The binder covers a mostly helical surface of a kinesin light chain from Mycena, where nonpolar patches lie among charged side chains along neighbouring helices and a short loop.

The target sequence is: MHRLGLTYSHLGEYKKAKDLEVMVLERRTTLLGQDHPDTLRAMGNLAATHSELGDFDKAKELEVTVLEKRTKLLGEDHPDTLSAMGNLAATHSEFRDFDKAKELKVQ

The starting antibody Fv is: VH: DVQLQQSGAELVRPGASVKLSCKASGYTSPINIIHWVKQTPVHGLEWIGAIDINDGETAYSQKFKGKATKTADKSSSTAYMELRSLTSEDSAVYYCTIFRFLEPERDYWGQGTLVTVSS VL: DIVMTQSPKSMSMSVGERVTLSCKASENVYKYLSWYQQKPEQSPKLLIYGVSSRYTGVPDRFTGSGSATDFTLTLSSVQAEDLADYYCGQYSGSPLTFGAGTKLELK

Modelled complex:
């Protein structure tokens, strides 16, 4: 409930951040490739902004990509891979809270 | 309207070099990245690399690093690609394009430049 | 390099028929798969990005689907203006790579 109200009040800021982060991600994908650490970091940033906008499906897609690529490139136990696991878990938790809040509003 | 105008067809000899151009007009996006793509009947579409017209930063497919050199002129919004030490395998249509592939709003391709390498 | 394998190489169809084109990647490309259409004497044009998202102006008879390594482009009812070469391309790995194409011809 509070995230939905808070997200609306900051919607313009997050939409602007999203537009910039898409541009950064497209540039880094082109110049460095998606496997590059800086490109994976840009994916994570865009995923976080999608979560703030309530676009949890898009956030999850990006976070799954980051987790799977880091697992392949760095291994399961690498700190950056563990960070990606945490980010995906946080997005799942936020989606669950959003669903619960939406359910209560209907009732 | 956005337009990518490419230089005209080239007929060149083996061992020579050729410099292709791609002029962007009407494009107002804050990202000015021009991609180059080679097309042949045998290999289909092959990504050569890209250049950011604004700062000259480049990326190359590993296959093309010794073959292609990309430059740009920001003031004329023109990207260039020089192909050196030409062989018959370099005979192709070469496209420039503006890819926006994550959340594309516009898809723009030049008309293509035919390069024919013949003895 | 990620190898993109398209099948069939060519296909002859009558107007109104349903067509399914295959694109297979040599490794996981996640959701980073696009489809392009190229008519004779023309440049390629984007049809589908992100596996299933239609580019602006693309008719809804074009449907992209698939995941990981196996992708399809489906035309629900082929029109005369759909006769072209079709290419898939991936932007998950570097370099960007494309399939060899499928030629769709009028029977």
């Amino acid at each position: 409930m509070h995230r939905l109200g808070l997200t609306y009040s900051h919607l313009g800021e997050y939409k602007k951040a999203k537009d910039l982060e898409v541009m950064v991600l497209e540039r880094r994908t082109t110049l460095l490739g998606q496997d590059h650490p800086d490109t994976l970091r840009a994916m994570g940033n865009l995923a976080a902004t999608h979560s703030e906008l309530g676009d949890f499906d898009k956030a999850k897609e990006l976070e799954v990509t980051v987790l799977e690529k880091r697992t392949k490139l760095l291994g399961e136990d690498h700190p950056d891979t563990l960070s990606a696991m945490g980010n995906l878990a946080a997005t799942h938790s936020e989606f669950r809270d959003f669903d619960k809040a939406k359910e209560l509003k209907v009732q | 309207d956005v337009q990518l105008q490419q230089s005209g067809a080239e007929l060149v000899r083996p061992g020579a070099s050729v410099k292709l151009s791609c002029k962007a007009s009407g494009y107002t996006s804050p990202i000015n990245i021009i991609h180059w793509v080679k097309q042949t009947p045998v290999h289909g579409l092959e990504w050569i690399g890209a250049i950011d017209i604004n700062d000259g930063e480049t990326a190359y497919s590993q296959k093309f690093k010794g073959k292609a050199t990309k430059t740009a002129d920001k003031s004329s919004s023109t990207a260039y690609m020089e192909l050196r030490s030409l062989t018959s395998e370099d005979s192709a249509v070469y496209y420039c394009t503006i890819f926006r592939f994550l959340e594309p709003e516009r898809d723009y391709w030049g008309q293509g430049t035919l390069v024919t390498v013949s003895s | 390099d990620i190898v993109m394998t398209q099948s069939p190489k060519s296909m002859s169809m009558s107007v109104g028929e349903r067509v399914t084109l295959s694109c297979k990647a040599s490794e996981n490309v996640y959701k980073y798969l696009s489809w392009y259409q190229q008519k004779p004497e023309q440049s390629p044009k984007l049809l589908i990005y992100g596996v299933s998202s239609r580019y602006t102006g693309v008719p809804d008879r074009f449907t992209g689907s698939g995941s990981a390594t196996d992708f399809t482009l489906t035309l629900s009812s082929v029109q005369a203006e759909d006769l072209a070469d079709y290419y898939c391309g991936q932007y998950s790995g570097s370099p960007l790579t494309f399939g060899a194409g499928t030629k769709l011809e009028l029977k």

Structures and the effects of mutations are all computed by a structure prediction model, and none is measured. Numbering is sequential along each chain; binder residues are marked VH or VL, and unmarked residues are the target's. Initially, VH lies mainly along the helix running from M23 to L31, while VL meets the loop residue Q34 and the helix from E61 to K72. Each variant is built on and compared with the template, the best design so far.

When Y to E at position 30 of VL is introduced, predicted binding declines. The tyrosine in CDR-L1 rests against T65, E68 and K69, whereas the glutamate finds no stable partner. Lost packing and a negative charge near E68 are plausible causes, and the mutation is dropped.

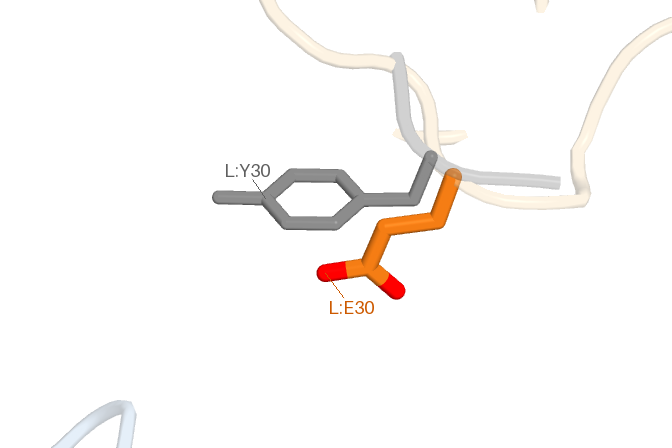
VL Y to E at position 30, with the old side chain (gray) overlaid on the new pose (orange); target residues, blue in close-ups, are too distant to appear. In every panel, a dashed line is a polar contact in that particular model; some don't hold up in repeat predictions, and the text doesn't count them.

Per the model, binding after L to V at position 102 of VH moves neither up nor down. Valine preserves this CDR-H3 residue's packing against L25 and E26 and its backbone hydrogen bond to E26, and also touches V22. A smaller aliphatic group seems sufficient, but the template keeps leucine.

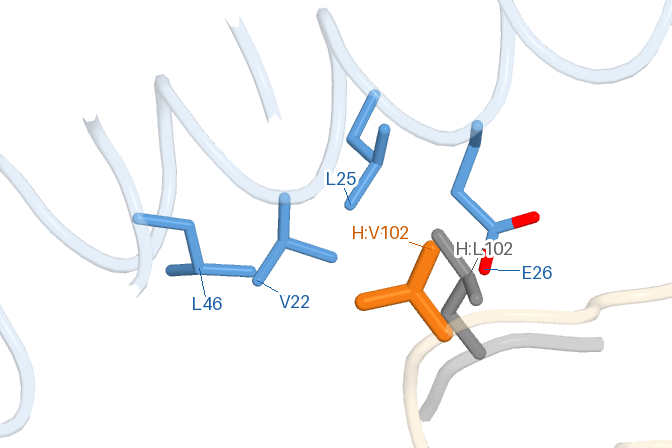
VH L to V at position 102, beside V22, L25, E26 and L46.

With I to Y at position 33 and L to S at position 102, both in VH, the predicted hold on the target loosens. VH Y33 adds T30 to the existing contact with R27, while VH S102 trades nonpolar packing for another hydrogen bond to E26. That trade may be costly, although the two effects cannot be separated. Neither mutation is retained.

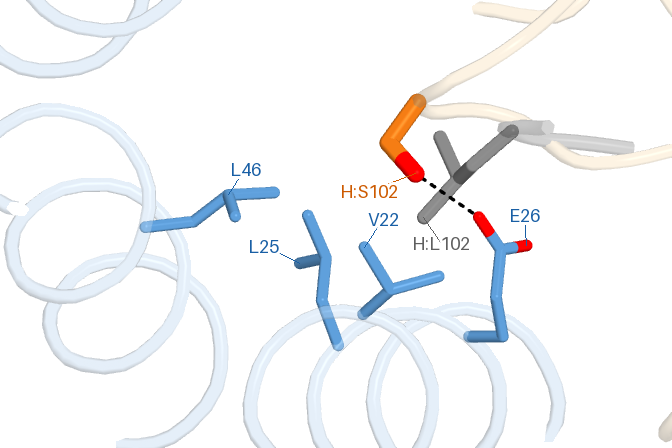
VH L to S at position 102, beside V22, L25, E26 and L46.

Owing to Y to L at position 30 and L to Y at position 96, both in VL, the modelled complex strengthens. VL L30 still lies against T65 and E68, though it releases K69. In CDR-L3, VL Y96 grazes T29 and T30, which the leucine did not reliably reach, and VH F101 gains contact with Q34. The pair may seat the Fv more snugly, but neither mutation can be credited alone. Both enter the template.

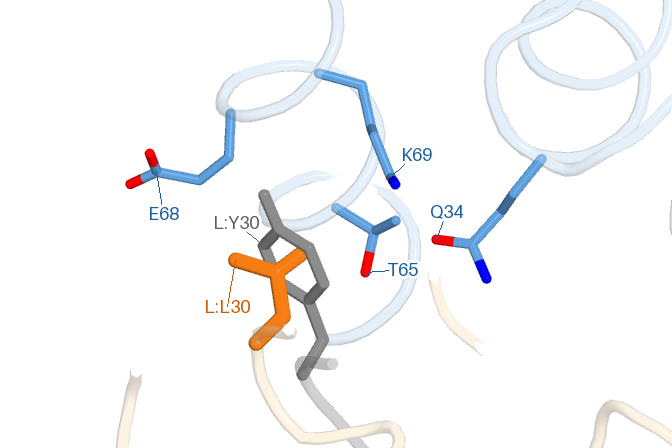
VL Y to L at position 30, with Q34, T65, E68 and K69.

With L to S at position 102 of VH and Y to D at position 32 of VL in place, the target is predicted to be engaged far worse than by the template. Serine again hydrogen bonds to E26 but abandons the nonpolar patch of V22, L25 and L46. Aspartate only brushes Q34, whereas VL Y32 packed against Q34 and T65 and hydrogen bonded to the latter. Either loss could matter, and both mutations are discarded.

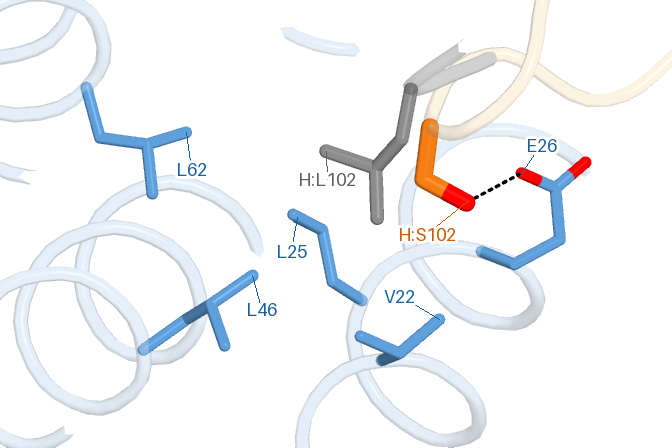
VH L to S at position 102, shown with V22, L25, E26, L46 and L62.

When I to V at position 31 of VH and L to F at position 30 of VL are introduced, predicted binding declines sharply. The shorter VH V31 keeps M23 but loses E26, while VL F30 adds K69 to T65 and E68. Elsewhere, VL Y32 loses its hydrogen bond to T65, and VH F101 leaves Q34 and M43. These indirect losses may outweigh the ring's extra reach, and the template is unchanged.

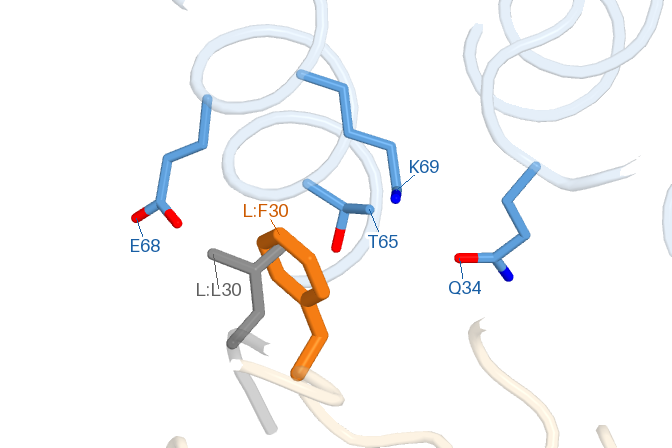
VL L to F at position 30, with Q34, T65, E68 and K69.

Per the model, binding after Y to S at position 32 of VL moves steeply downward. Serine hydrogen bonds to Q34 but replaces neither the ring's packing nor its bond to T65. This isolated mutation suggests that a hydroxyl needs the length and surface of tyrosine to serve here, and VL Y32 stays.

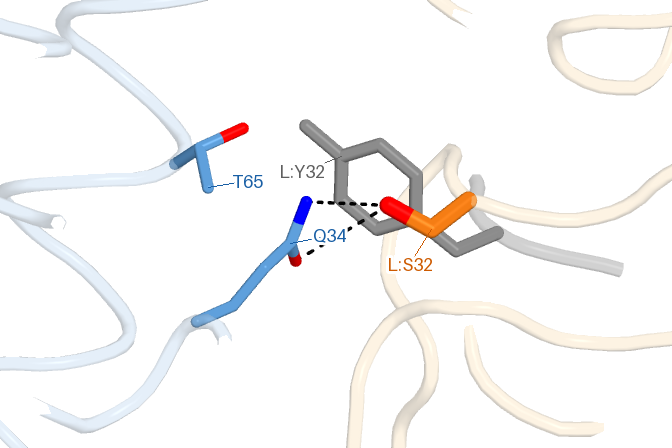
VL Y to S at position 32, beside Q34 and T65.

With L to G at position 30 and S to D at position 92, both in VL, the computed hold loosens greatly. Glycine has no side chain to cover T65 and E68. In CDR-L3, aspartate replaces the serine's hydrogen bonds to K69 with a salt bridge, which apparently cannot rescue the pair. Neither is kept.

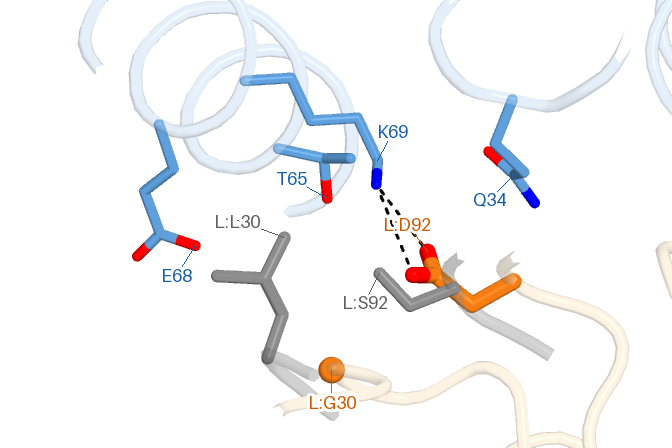
VL S to D at position 92 and L to G at position 30, with Q34, T65, E68 and K69.

After D to A at position 55 of VH, the modelled complex stays about as stable as before. This CDR-H2 residue gives up its salt bridge to R27, but VH E57 forms one instead. The neighbouring acid probably compensates, and the template retains aspartate.

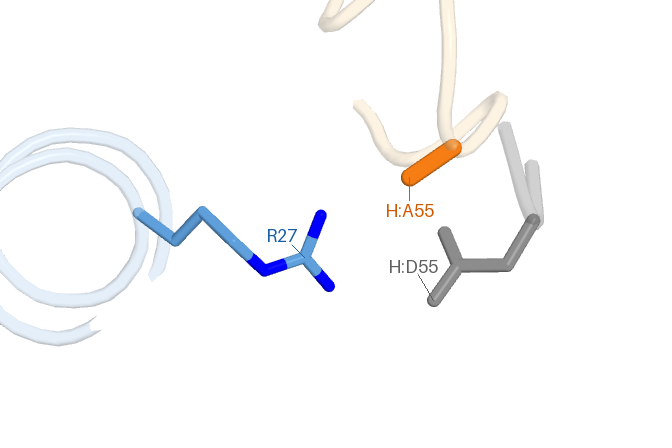
VH D to A at position 55, beside R27.

With R to Y at position 100 of VH in place, predicted engagement is better than with the template. Both side chains pack against E26; the arginine's salt bridge to it in the starting design is already absent from the template. The contacts do not explain the gain, though a rigid ring may support CDR-H3 better than a flexible chain. VH Y100 is carried forward.

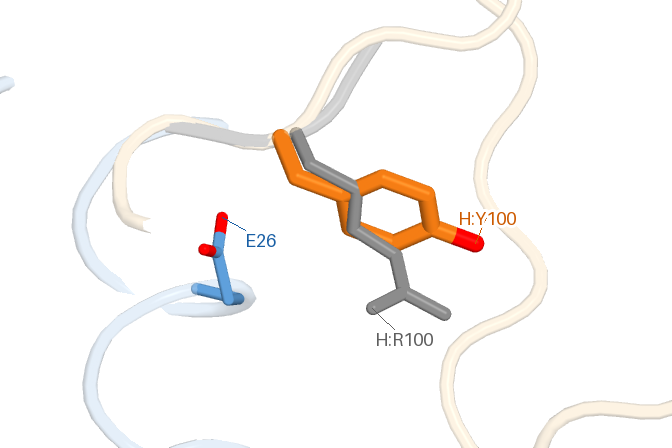
VH R to Y at position 100, beside E26.

When S to T at position 92 and S to D at position 94 are introduced into VL, predicted binding holds steady. Threonine preserves the hydrogen bonds to K69 and adds one to Q34. Aspartate loses the serine's backbone bond to Q34 and merely skims L32 and G33. Gain and loss may cancel, and neither mutation is adopted.

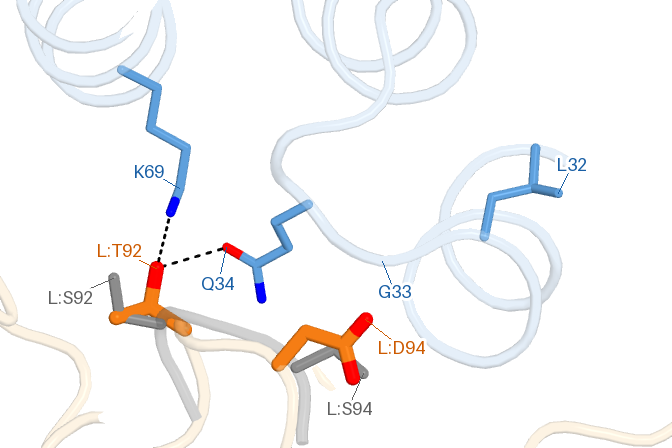
VL S to T at position 92 and S to D at position 94, with L32, G33, Q34 and K69.

Per the model, binding after Y to I at position 32 of VL moves far downward. Isoleucine makes no lasting target contact, so both the packing and the hydrogen bond at T65 disappear, and the pose shifts. Hydrophobicity alone appears insufficient here, and tyrosine remains.

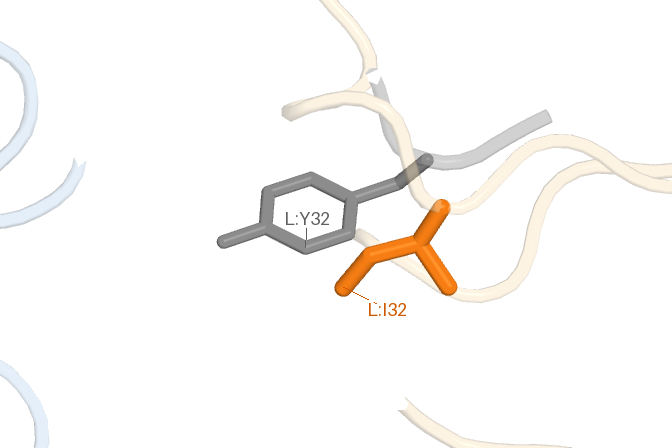
VL Y to I at position 32, with the old binder overlaid on the new pose and no target residue near enough to draw.

With I to V at position 31 of VH and Y to W at position 96 of VL, the predicted hold loosens. Valine this time keeps both M23 and E26, while tryptophan loses the tyrosine's light contacts with T29, T30 and Q34. The contacts point toward the tryptophan, but valine is not thereby cleared. Both are set aside.

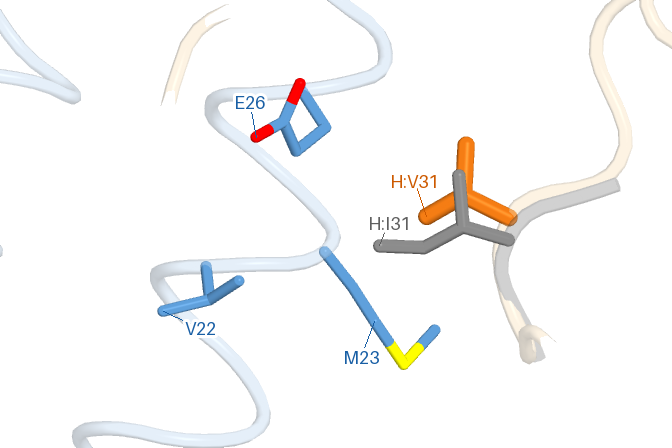
VH I to V at position 31, with V22, M23 and E26.

Owing to Y to R at position 100 of VH and G to E at position 93 of VL, the modelled complex weakens. Arginine still packs against E26 but reverses an earlier gain. Where glycine lightly touched Q34, glutamate forms a salt bridge with K72 and also approaches the like-charged D35. The reversion could account for the decline, leaving the glutamate's effect uncertain. The template stands.

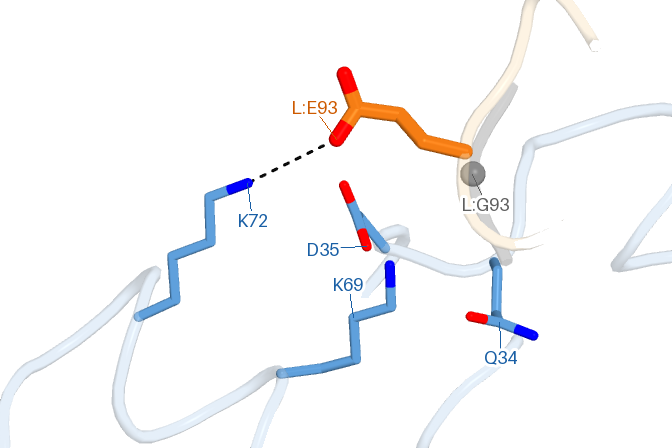
VL G to E at position 93, with Q34, D35, K69 and K72.

With Y to W at position 32 of VL in place, the target is predicted to be engaged worse than by the template. Tryptophan keeps the packing and hydrogen bond at T65 and also reaches E61, while VH E57 loses L31. The local contacts do not explain the decline, but holding T65 may be why it is milder than with serine or isoleucine. Tyrosine is retained.

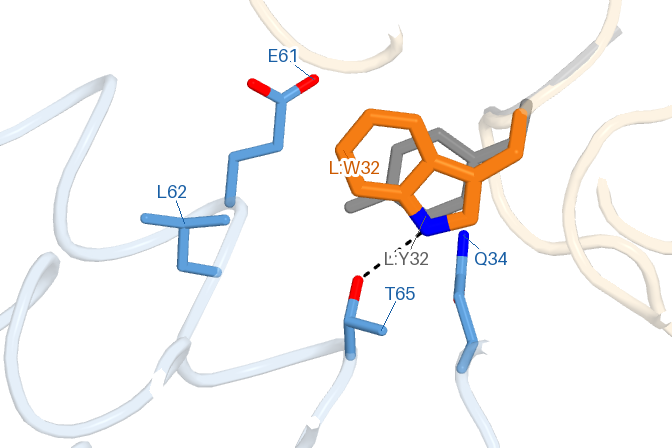
VL Y to W at position 32, with Q34, E61, L62 and T65.

When S to L at position 92 of VL is introduced, predicted binding improves. Leucine gives up the hydrogen bonds to K69 and packs against Q34 and K69 instead, while VL Q90 gains a hydrogen bond to Q34. Glutamine and lysine have nonpolar stems, and covering these seems worth more than the serine's bonds. VL L92 joins the template.

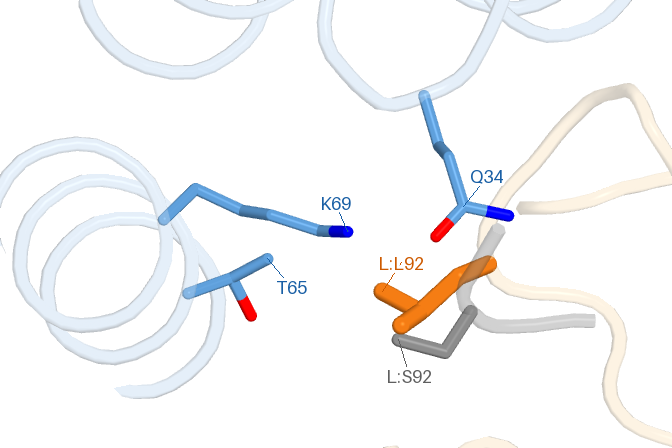
VL S to L at position 92, with Q34, T65 and K69.

Per the model, binding after Y to H at position 100 of VH moves sharply downward. Histidine packs against E26 and adds a hydrogen bond to it, but neighbouring contacts rearrange: VH I31 leaves E26, VH I33 leaves T30 and VH F101 leaves L25. The smaller, more polar ring may support these loops less well, and the mutation is dropped.

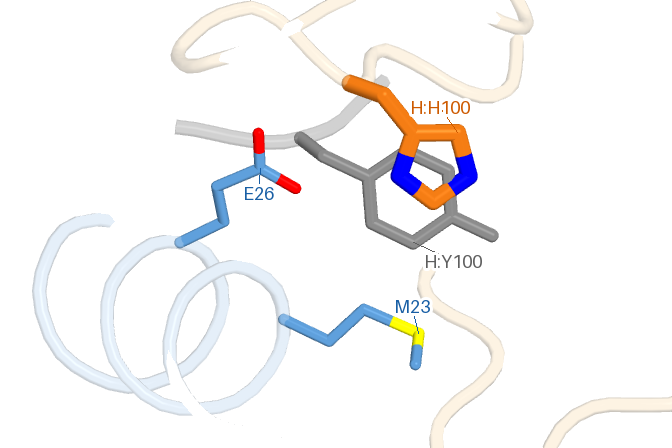
VH Y to H at position 100, with M23 and E26 and the old binder overlaid on the new pose.

The best design overall carries R to Y at position 100 of VH and, in VL, Y to L at position 30, S to L at position 92 and L to Y at position 96. It is predicted to bind far better than the starting Fv, with a confidently modelled interface.

Its sequence is: VH: DVQLQQSGAELVRPGASVKLSCKASGYTSPINIIHWVKQTPVHGLEWIGAIDINDGETAYSQKFKGKATKTADKSSSTAYMELRSLTSEDSAVYYCTIFYFLEPERDYWGQGTLVTVSS VL: DIVMTQSPKSMSMSVGERVTLSCKASENVLKYLSWYQQKPEQSPKLLIYGVSSRYTGVPDRFTGSGSATDFTLTLSSVQAEDLADYYCGQYLGSPYTFGAGTKLELK

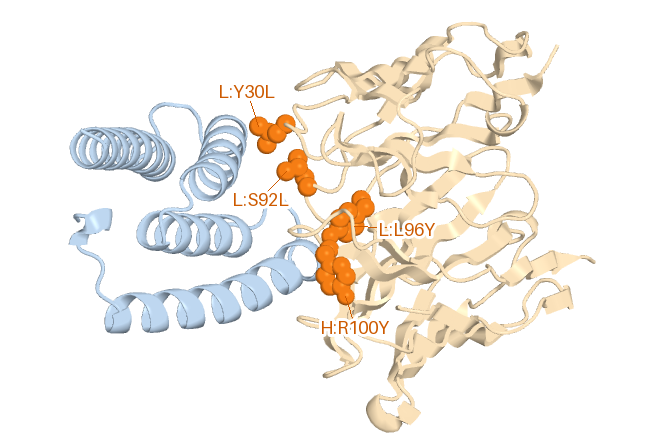
The final complex, with the target pale blue, the binder pale orange and side chains that differ from the start as orange spheres.

Against this target, the predictions favor close packing, even on polar residues, supported by well-placed hydrogen bonds. In VH, they favor tyrosine at position 100 against E26 and leucine or valine at position 102 against V22 and L25, with the backbone of VH F101 and VH L102 bonding to E26. Acidic CDR-H2 residues meet R27, although VH D55 is individually dispensable. In VL, tyrosine at position 32 against T65 is the clearest preference, since every replacement fares worse. Leucine suits VL position 92 against Q34 and K69, and VL L30 over T65 and E68 is favored jointly with VL Y96 at T30.

The predictions discourage histidine at VH position 100, glutamate at VL position 30 and, less certainly because they appear only in pairs, serine at VH position 102, glycine or phenylalanine at VL position 30 and tryptophan at VL position 96. Despite the many charges on this surface, they give little reason to sacrifice packing for an extra salt bridge or hydrogen bond.